Biochemist: What surface does this minibinder cover? The target is a bacterial cupin domain-containing protein.

Target: MLREILTDRSDVLVRRVVLEPGEAMPWHTDPCRRFTVVVRGERIAIEFRDSGERITVPVHPGLADWDEPDPRVHRAVNDGTVPYEEVVLFFRDPPGCDPQPEHPGSA

Starting binder: QTLEELLKELEKKFKNVMPKDDFREVRRLMKKAIKILKQENPDKRELMRTFRKILKRLREAIAKVPDKEENIRLGMFEAYVKYAKRPYISQVQ

Folding the sequences together gives this model.
């Protein structure tokens, strides 16, 4: 997994992630409201730890949407055959709402 | 999973899980979204606005469900509704 901080401001964190086919993000929660833009990819799976459920989600370049804070422990997996790349804007209101890894240092 | 299938699931599994007023409003909004989808030329802005209201009301209802297992199931229902809007999201240009 490639992870790159593009902007680290007091009010917004901008993060780029690239997942190769089969790669997963760490298990985490999202206390911030956020806006995601898909740069490339065809499909991801969103896995939820507490329920054990997995939702397959088609994606395409230019797909963009808001997400509300999510206290559920979850992760995205690249379930496609091509690299998945996204840029996410995390709106730091309140401060300290950045993605929270299940294990310290795993985010 | 279609919005009609999700409405049937709401009625079957969640009628007695969440507060009565929240259930009725989520059901009303889901029926509205289905009606928009059946139009010859659906209004995408109104559809997306309706989805936002559904998801907001579901999050409010989830916060009121004390049973952990029911809370997780209702949370998963919200997630399925969130991803059911995917075909209708406008691309950034």
């Amino acid at each position: 997994m490639l992870r790159e901080i593009l902007t680290d401001r007091s009010d917004v964190l901008v993060r780029r992630v690239v997942l190769e086919p089969g790669e997963a993000m760490p298990w985490h929660t999202d206390p911030c409201r956020r806006f995601t833009v898909v740069v490339r990819g065809e499909r991801i799976a969103i896995e939820f730890r507490d329920s054990g459920e997995r939702i397959t989600v088609p994606v395409h370049p230019g797909l963009a949407d808001w997400d509300e804070p999510d206290p559920r422990v979850h992760r995205a997996v690249n379930d496609g055959t091509v690299p998945y790349e996204e840029v996410v804007l995390f709106f730091r209101d309140p401060p300290g709402c950045d993605p929270q890894p299940e294990h310290p240092g795993s985010a | 999973q279609t919005l009609e299938e999700l409405l049937k699931e709401l009625e079957k599994k969640f009628k007695n899980v969440m507060p009565k007023d929240d259930f009725r409003e989520v059901r009303r909004l889901m029926k509205k979204a289905i009606k928009i989808l059946k139009q010859e030329n659906p209004d995408k802005r109104e559809l997306m606005r309706t989805f936002r209201k559904i998801l907001k009301r579901l999050r409010e209802a989830i916060a009121k469900v004390p049973d952990k297992e029911e809370n997780i199931r209702l949370g998963m229902f919200e997630a399925y509704v969130k991803y059911a809007k995917r075909p209708y999201i406008s691309q950034v240009q």

Structural biologist: It covers several strands and adjoining loops. The target offers hydrophobic I46, F48, I55, V57 and L63, alongside charged E53, D65, D67 and R72, and the binder meets them mainly with its fourth helix. All structures and binding outcomes here are computed, with nothing measured in an assay.

Biochemist: With the starting binder as our working design, what does G75S+A79Y do?

Structural biologist: Predicted affinity falls. S75 keeps the backbone hydrogen bond to target R72 and adds packing there. Y79 still touches target F48 and reaches I55, R72 and D70. However, binder Y80 loses its hydrogen bond to target E53, and binder M76 leaves target S51, suggesting that the added bulk shifts the helix.

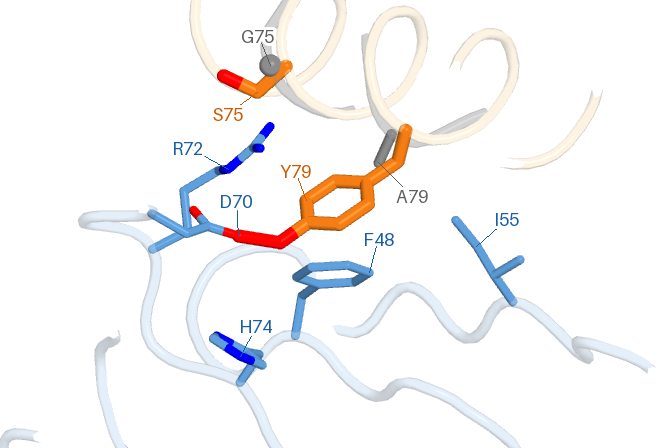
G75S+A79Y near target F48, I55, D70 and R72, with old side chains gray, new ones orange and target residues blue. Only one of the repeated predictions is pictured each time, with dashes for its possible hydrogen bonds; only those that persist from model to model count as bonds in the text.

Biochemist: And I72Q+Y83L?

Structural biologist: That mutant scores far below the working design. Binder I72 rests against target S51, and binder Y83 covers target I46, I55 and V57. Leucine may cover that patch poorly, but the mutant cannot be placed reliably, so its contacts are unknown.

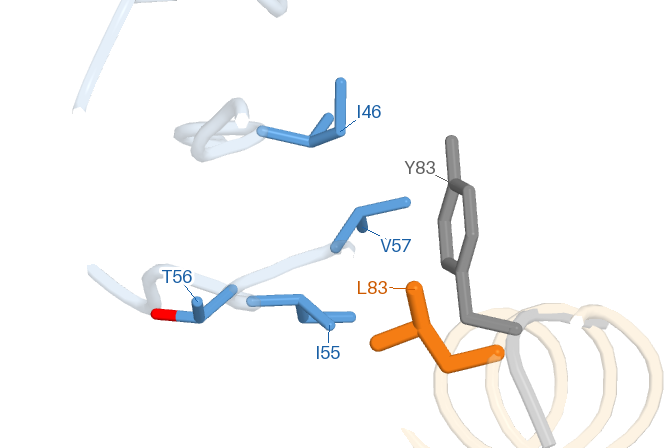
Y83L overlaid on the working design's pose, near target I46, I55 and V57.

Biochemist: What about E78K+Y80N?

Structural biologist: It is predicted to bind much more weakly, with no dependable pose. E78K reverses a charge that pairs with target R72. Y80N removes a ring that lies against target I55 and a hydroxyl that bonds to target E53. Either could be costly.

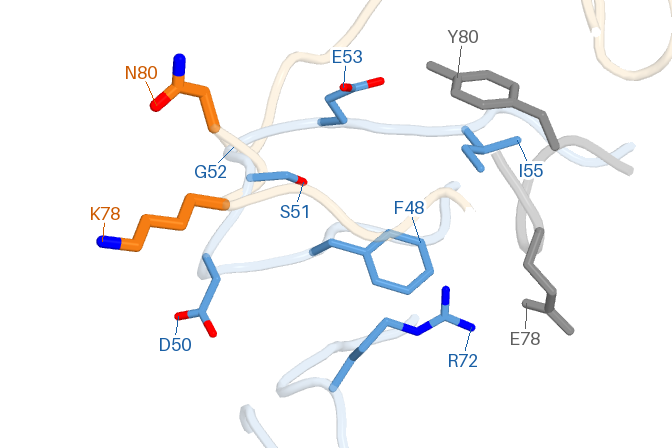
E78K+Y80N overlaid on the working pose, near target E53, I55 and R72.

Biochemist: How does R59Q+E78T fare?

Structural biologist: Predicted affinity drops sharply, and the placement becomes uncertain. Binder R59, on the third helix, originally touches target E68. Glutamine may suit that acidic neighbor less, and threonine cannot keep the salt bridge to target R72.

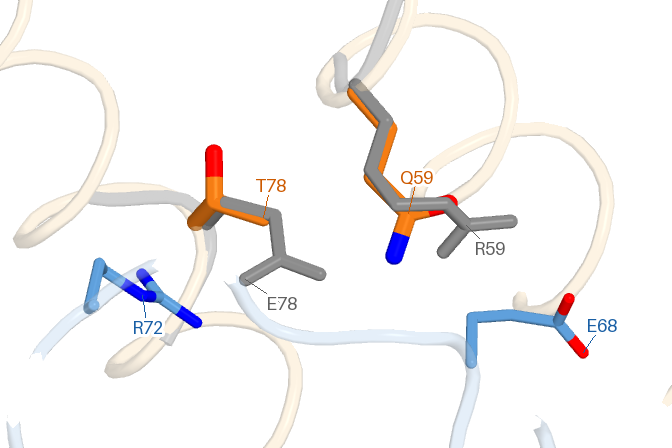
R59Q+E78T superimposed on the working pose, beside target E68 and R72.

Biochemist: What happens with K82Y+Y83H?

Structural biologist: We expect a far weaker binder. Binder K82 sits near the target's positive R34 and R72, but also pairs with its D67. Tyrosine gives up that pairing, while H83 offers the hydrophobic patch a smaller, more polar ring. Without a reliable pose, these explanations remain inferences.

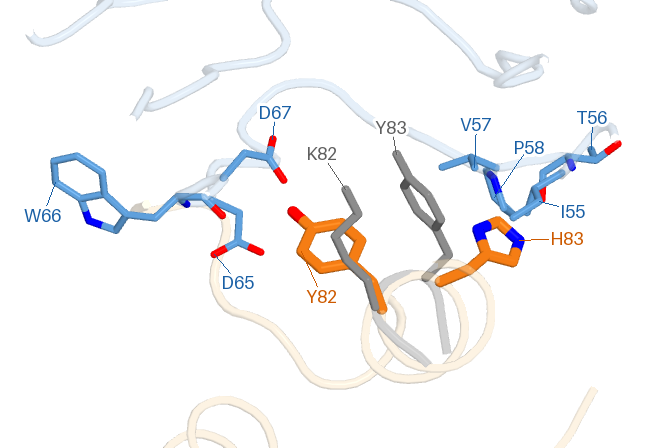
K82Y+Y83H overlaid on the working pose, near target I55, V57 and D67.

Biochemist: And Y80A+I89V?

Structural biologist: It scores far below the working design and has no clear docking position. Alanine cannot reproduce binder Y80's contacts with target E53 and I55, and I89V shortens a side chain resting on target L63 and D65. Lost packing is a plausible cause.

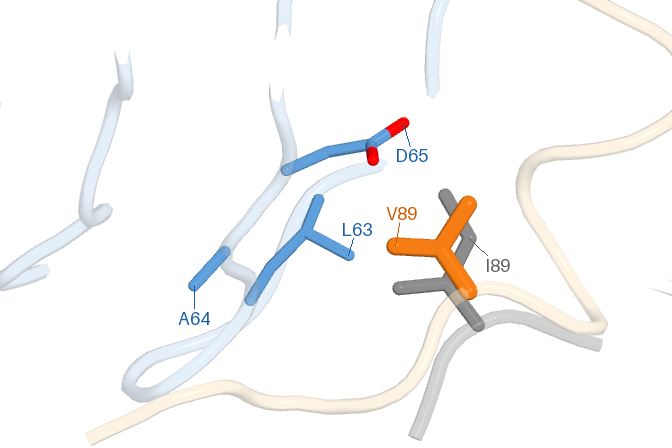
I89V superimposed on the working pose, beside target L63 and D65.

Biochemist: What does E78K+K85R give?

Structural biologist: A large fall in predicted affinity, with the pose unresolved. Binder K78 would again face positive target R72. Arginine could in principle preserve binder K85's salt bridge to target D65, but I cannot separate the two effects.

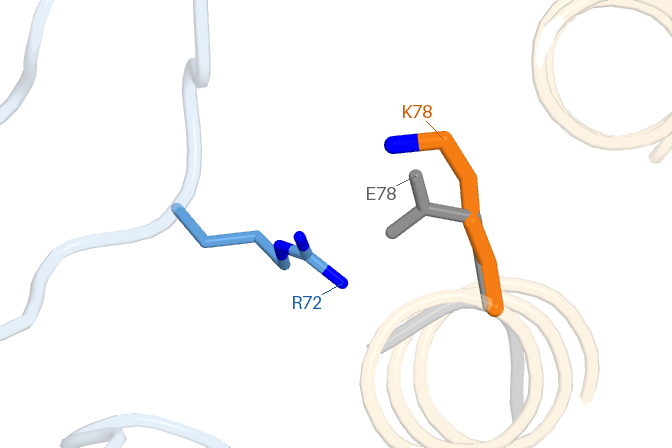
E78K overlaid on the working pose, beside target R72.

Biochemist: And K85R+V92Y?

Structural biologist: This mutant is predicted to bind far more weakly. Binder V92 lies in a loop without steady target contact. Tyrosine might crowd the interface, or arginine might fit target D65 less well than lysine, but there is no trustworthy pose to settle it.

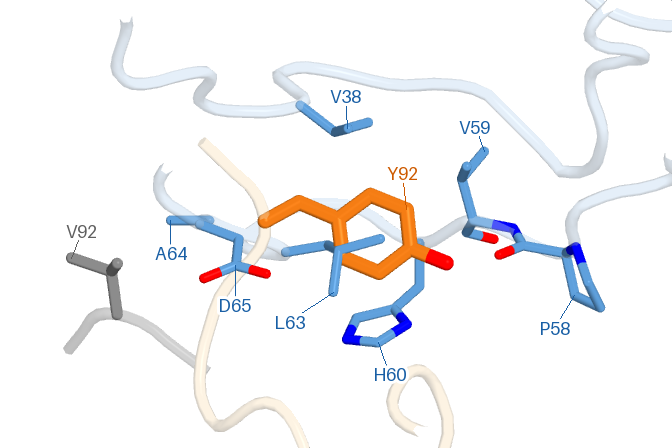
V92Y superimposed on the working pose, near target P58, H60 and L63.

Biochemist: How about Y83F+R86L?

Structural biologist: Predicted affinity falls steeply, and no convincing pose emerges. F83 keeps the ring but lacks the hydroxyl. Binder R86 lies across target V57 and L63, which would seem to suit leucine, so arginine's reach or charge may matter, or else that hydroxyl does.

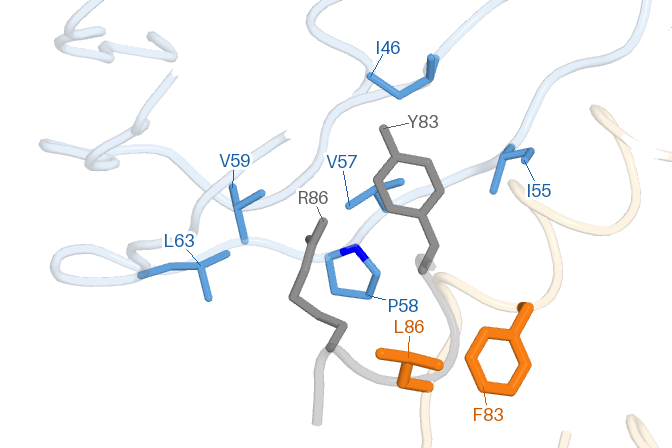
Y83F+R86L overlaid on the working pose, near target I46, I55, V57 and L63.

Biochemist: What comes of K82F+I89F?

Structural biologist: It is expected to be a much weaker binder, with uncertain placement. F82 cannot form the salt bridge to target D67, and F89 may be too bulky where isoleucine meets target L63 and D65.

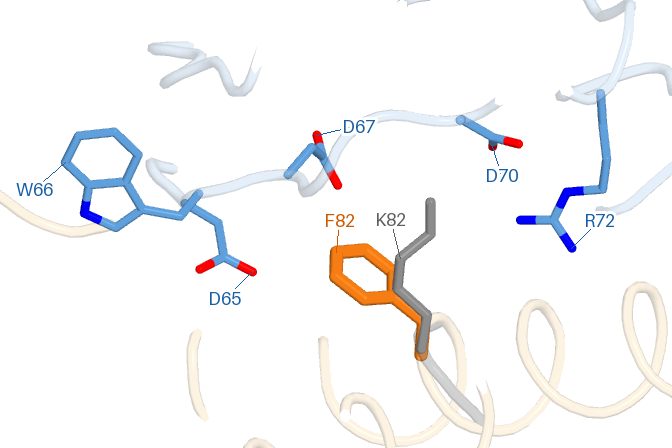
K82F superimposed on the working pose, near target D65, W66 and D67.

Biochemist: And M76D+E78Y?

Structural biologist: Predicted affinity rises greatly, and this becomes the working design. Binder M76 lies against target F48, S51, E53 and I55. D76 keeps contact with target E53, hydrogen-bonds to S51 and forms a salt bridge with R72, despite the nearby negative charges of D50 and E53. Binder Y78 has no steady target contact, and binder K82 is no longer close to target R72.

That arginine thus changes partners, from binder position 78 to 76. The new pairing may anchor the helix better, though neither mutation is tested alone. It also shows that binder E78 is replaceable in this setting.

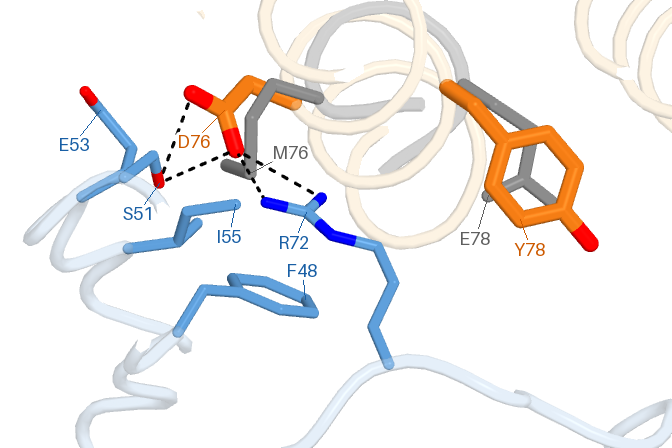
M76D+E78Y beside target F48, S51, E53, I55 and R72.

Biochemist: From there, what does A79P+R86L do?

Structural biologist: It scores far below the new working design and cannot be docked with confidence. Proline probably disturbs the helix where binder A79 meets target F48. Leucine also forfeits the salt bridge that binder R86 now makes with target D65.

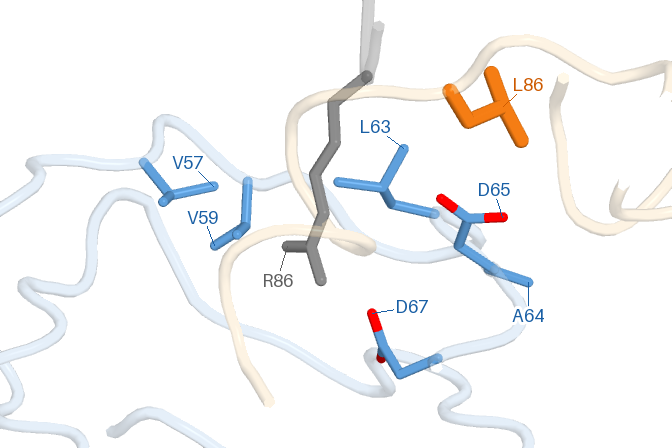
R86L near target V57, L63, D65 and D67.

Biochemist: What about K85I+V92N?

Structural biologist: Much weaker binding is predicted, without a settled pose. Binder V92 only grazes target G62, whereas binder K85 pairs with target D65. Losing that charge pair seems the likelier cause.

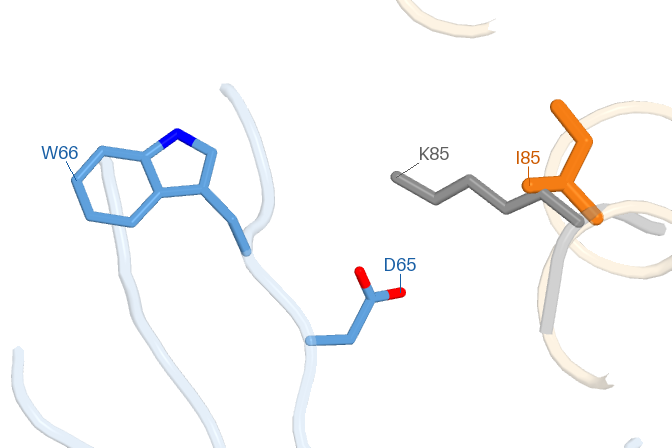
K85I overlaid on the working pose, beside target D65 and W66.

Biochemist: And K85H+R86F?

Structural biologist: Predicted affinity falls a long way. Both original side chains form salt bridges with target D65, which phenylalanine and a mostly neutral histidine are unlikely to replace. The mutant's own contacts are unresolved.

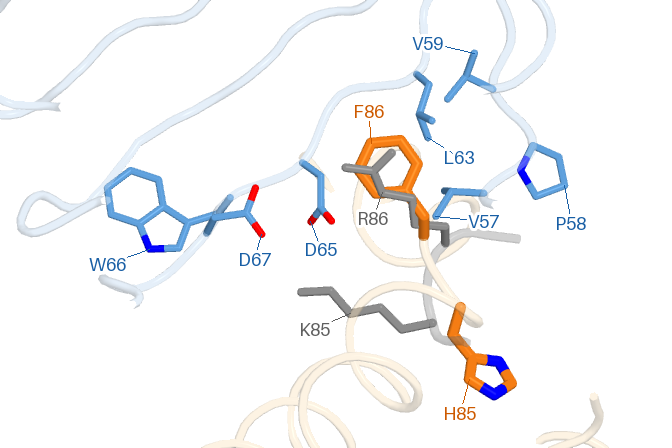
K85H+R86F superimposed on the working pose, near target V57, L63 and D65.

Biochemist: How does P19L+P87V fare?

Structural biologist: It is predicted to bind more tightly and becomes the working design. Binder P87 has no steady target contact, but V87 rests against target P58. Neighboring binder R86 gains packing against target D65 and a salt bridge to D67. Removing proline may let the helix sit better. Binder loop position 19 makes no lasting contact before or after, though it could contribute indirectly.

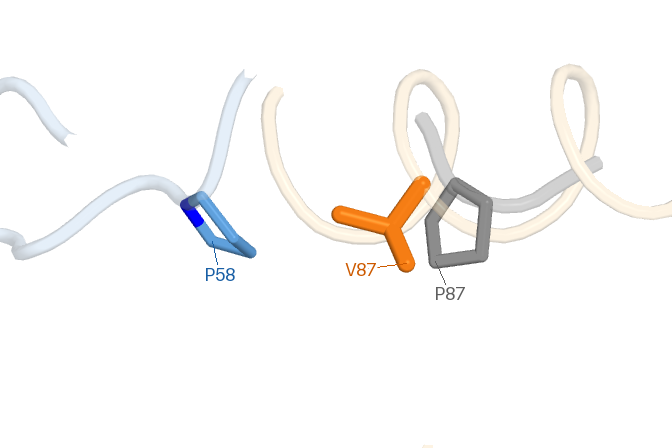
P87V beside target P58.

Biochemist: And D76K+Y83K?

Structural biologist: That mutant scores far below the working design, with no reliable placement. K76 would put a positive charge where aspartate pairs with target R72, and K83 would replace the ring covering target I46, I55 and V57 with a charged chain. Both look unfavorable.

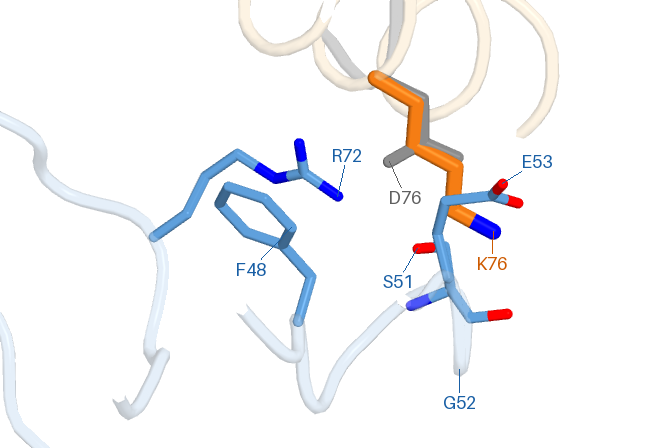
D76K overlaid on the working pose, near target S51, E53 and R72.

Biochemist: Which design comes out best overall?

Structural biologist: The one carrying P19L+M76D+E78Y+P87V. It is predicted to bind far more tightly than the start, with a confidently modelled interface.

Final binder: QTLEELLKELEKKFKNVMLKDDFREVRRLMKKAIKILKQENPDKRELMRTFRKILKRLREAIAKVPDKEENIRLGDFYAYVKYAKRVYISQVQ

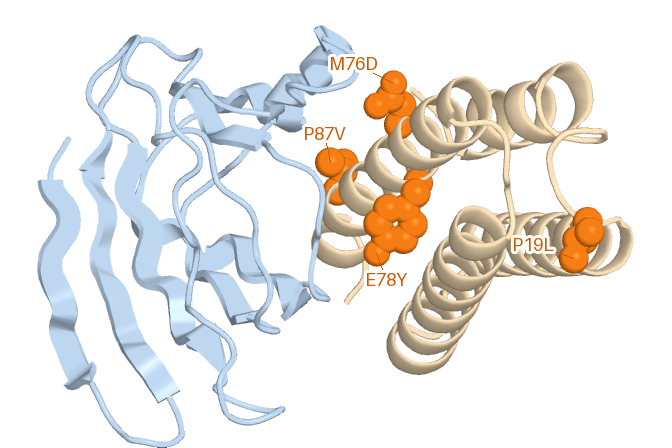
The final complex, with the target pale blue, the binder pale orange and side chains that differ from the start as orange spheres.

Biochemist: So what does this target want from a binder?

Structural biologist: The predictions favor a helix with a hydrophobic middle and complementary charges on either side. Small A79 meets target F48, while aromatic Y80 and Y83 together cover target I46, I55 and V57, with Y80 also hydrogen-bonding to target E53. On one side, binder D76 supplies an acid for target R72 and S51, supported by binder G75's backbone bond to that arginine. On the other, basic binder residues K82, K85 and R86 engage target D65 and D67, and nonpolar V87 meets target P58.

The predictions disfavor mutants that shrink those tyrosines, strip those positive charges, put lysine at binder position 76 or 78, or place a bulky ring or proline at 79. Since every mutant carries two mutations, each preference at a single position remains an inference.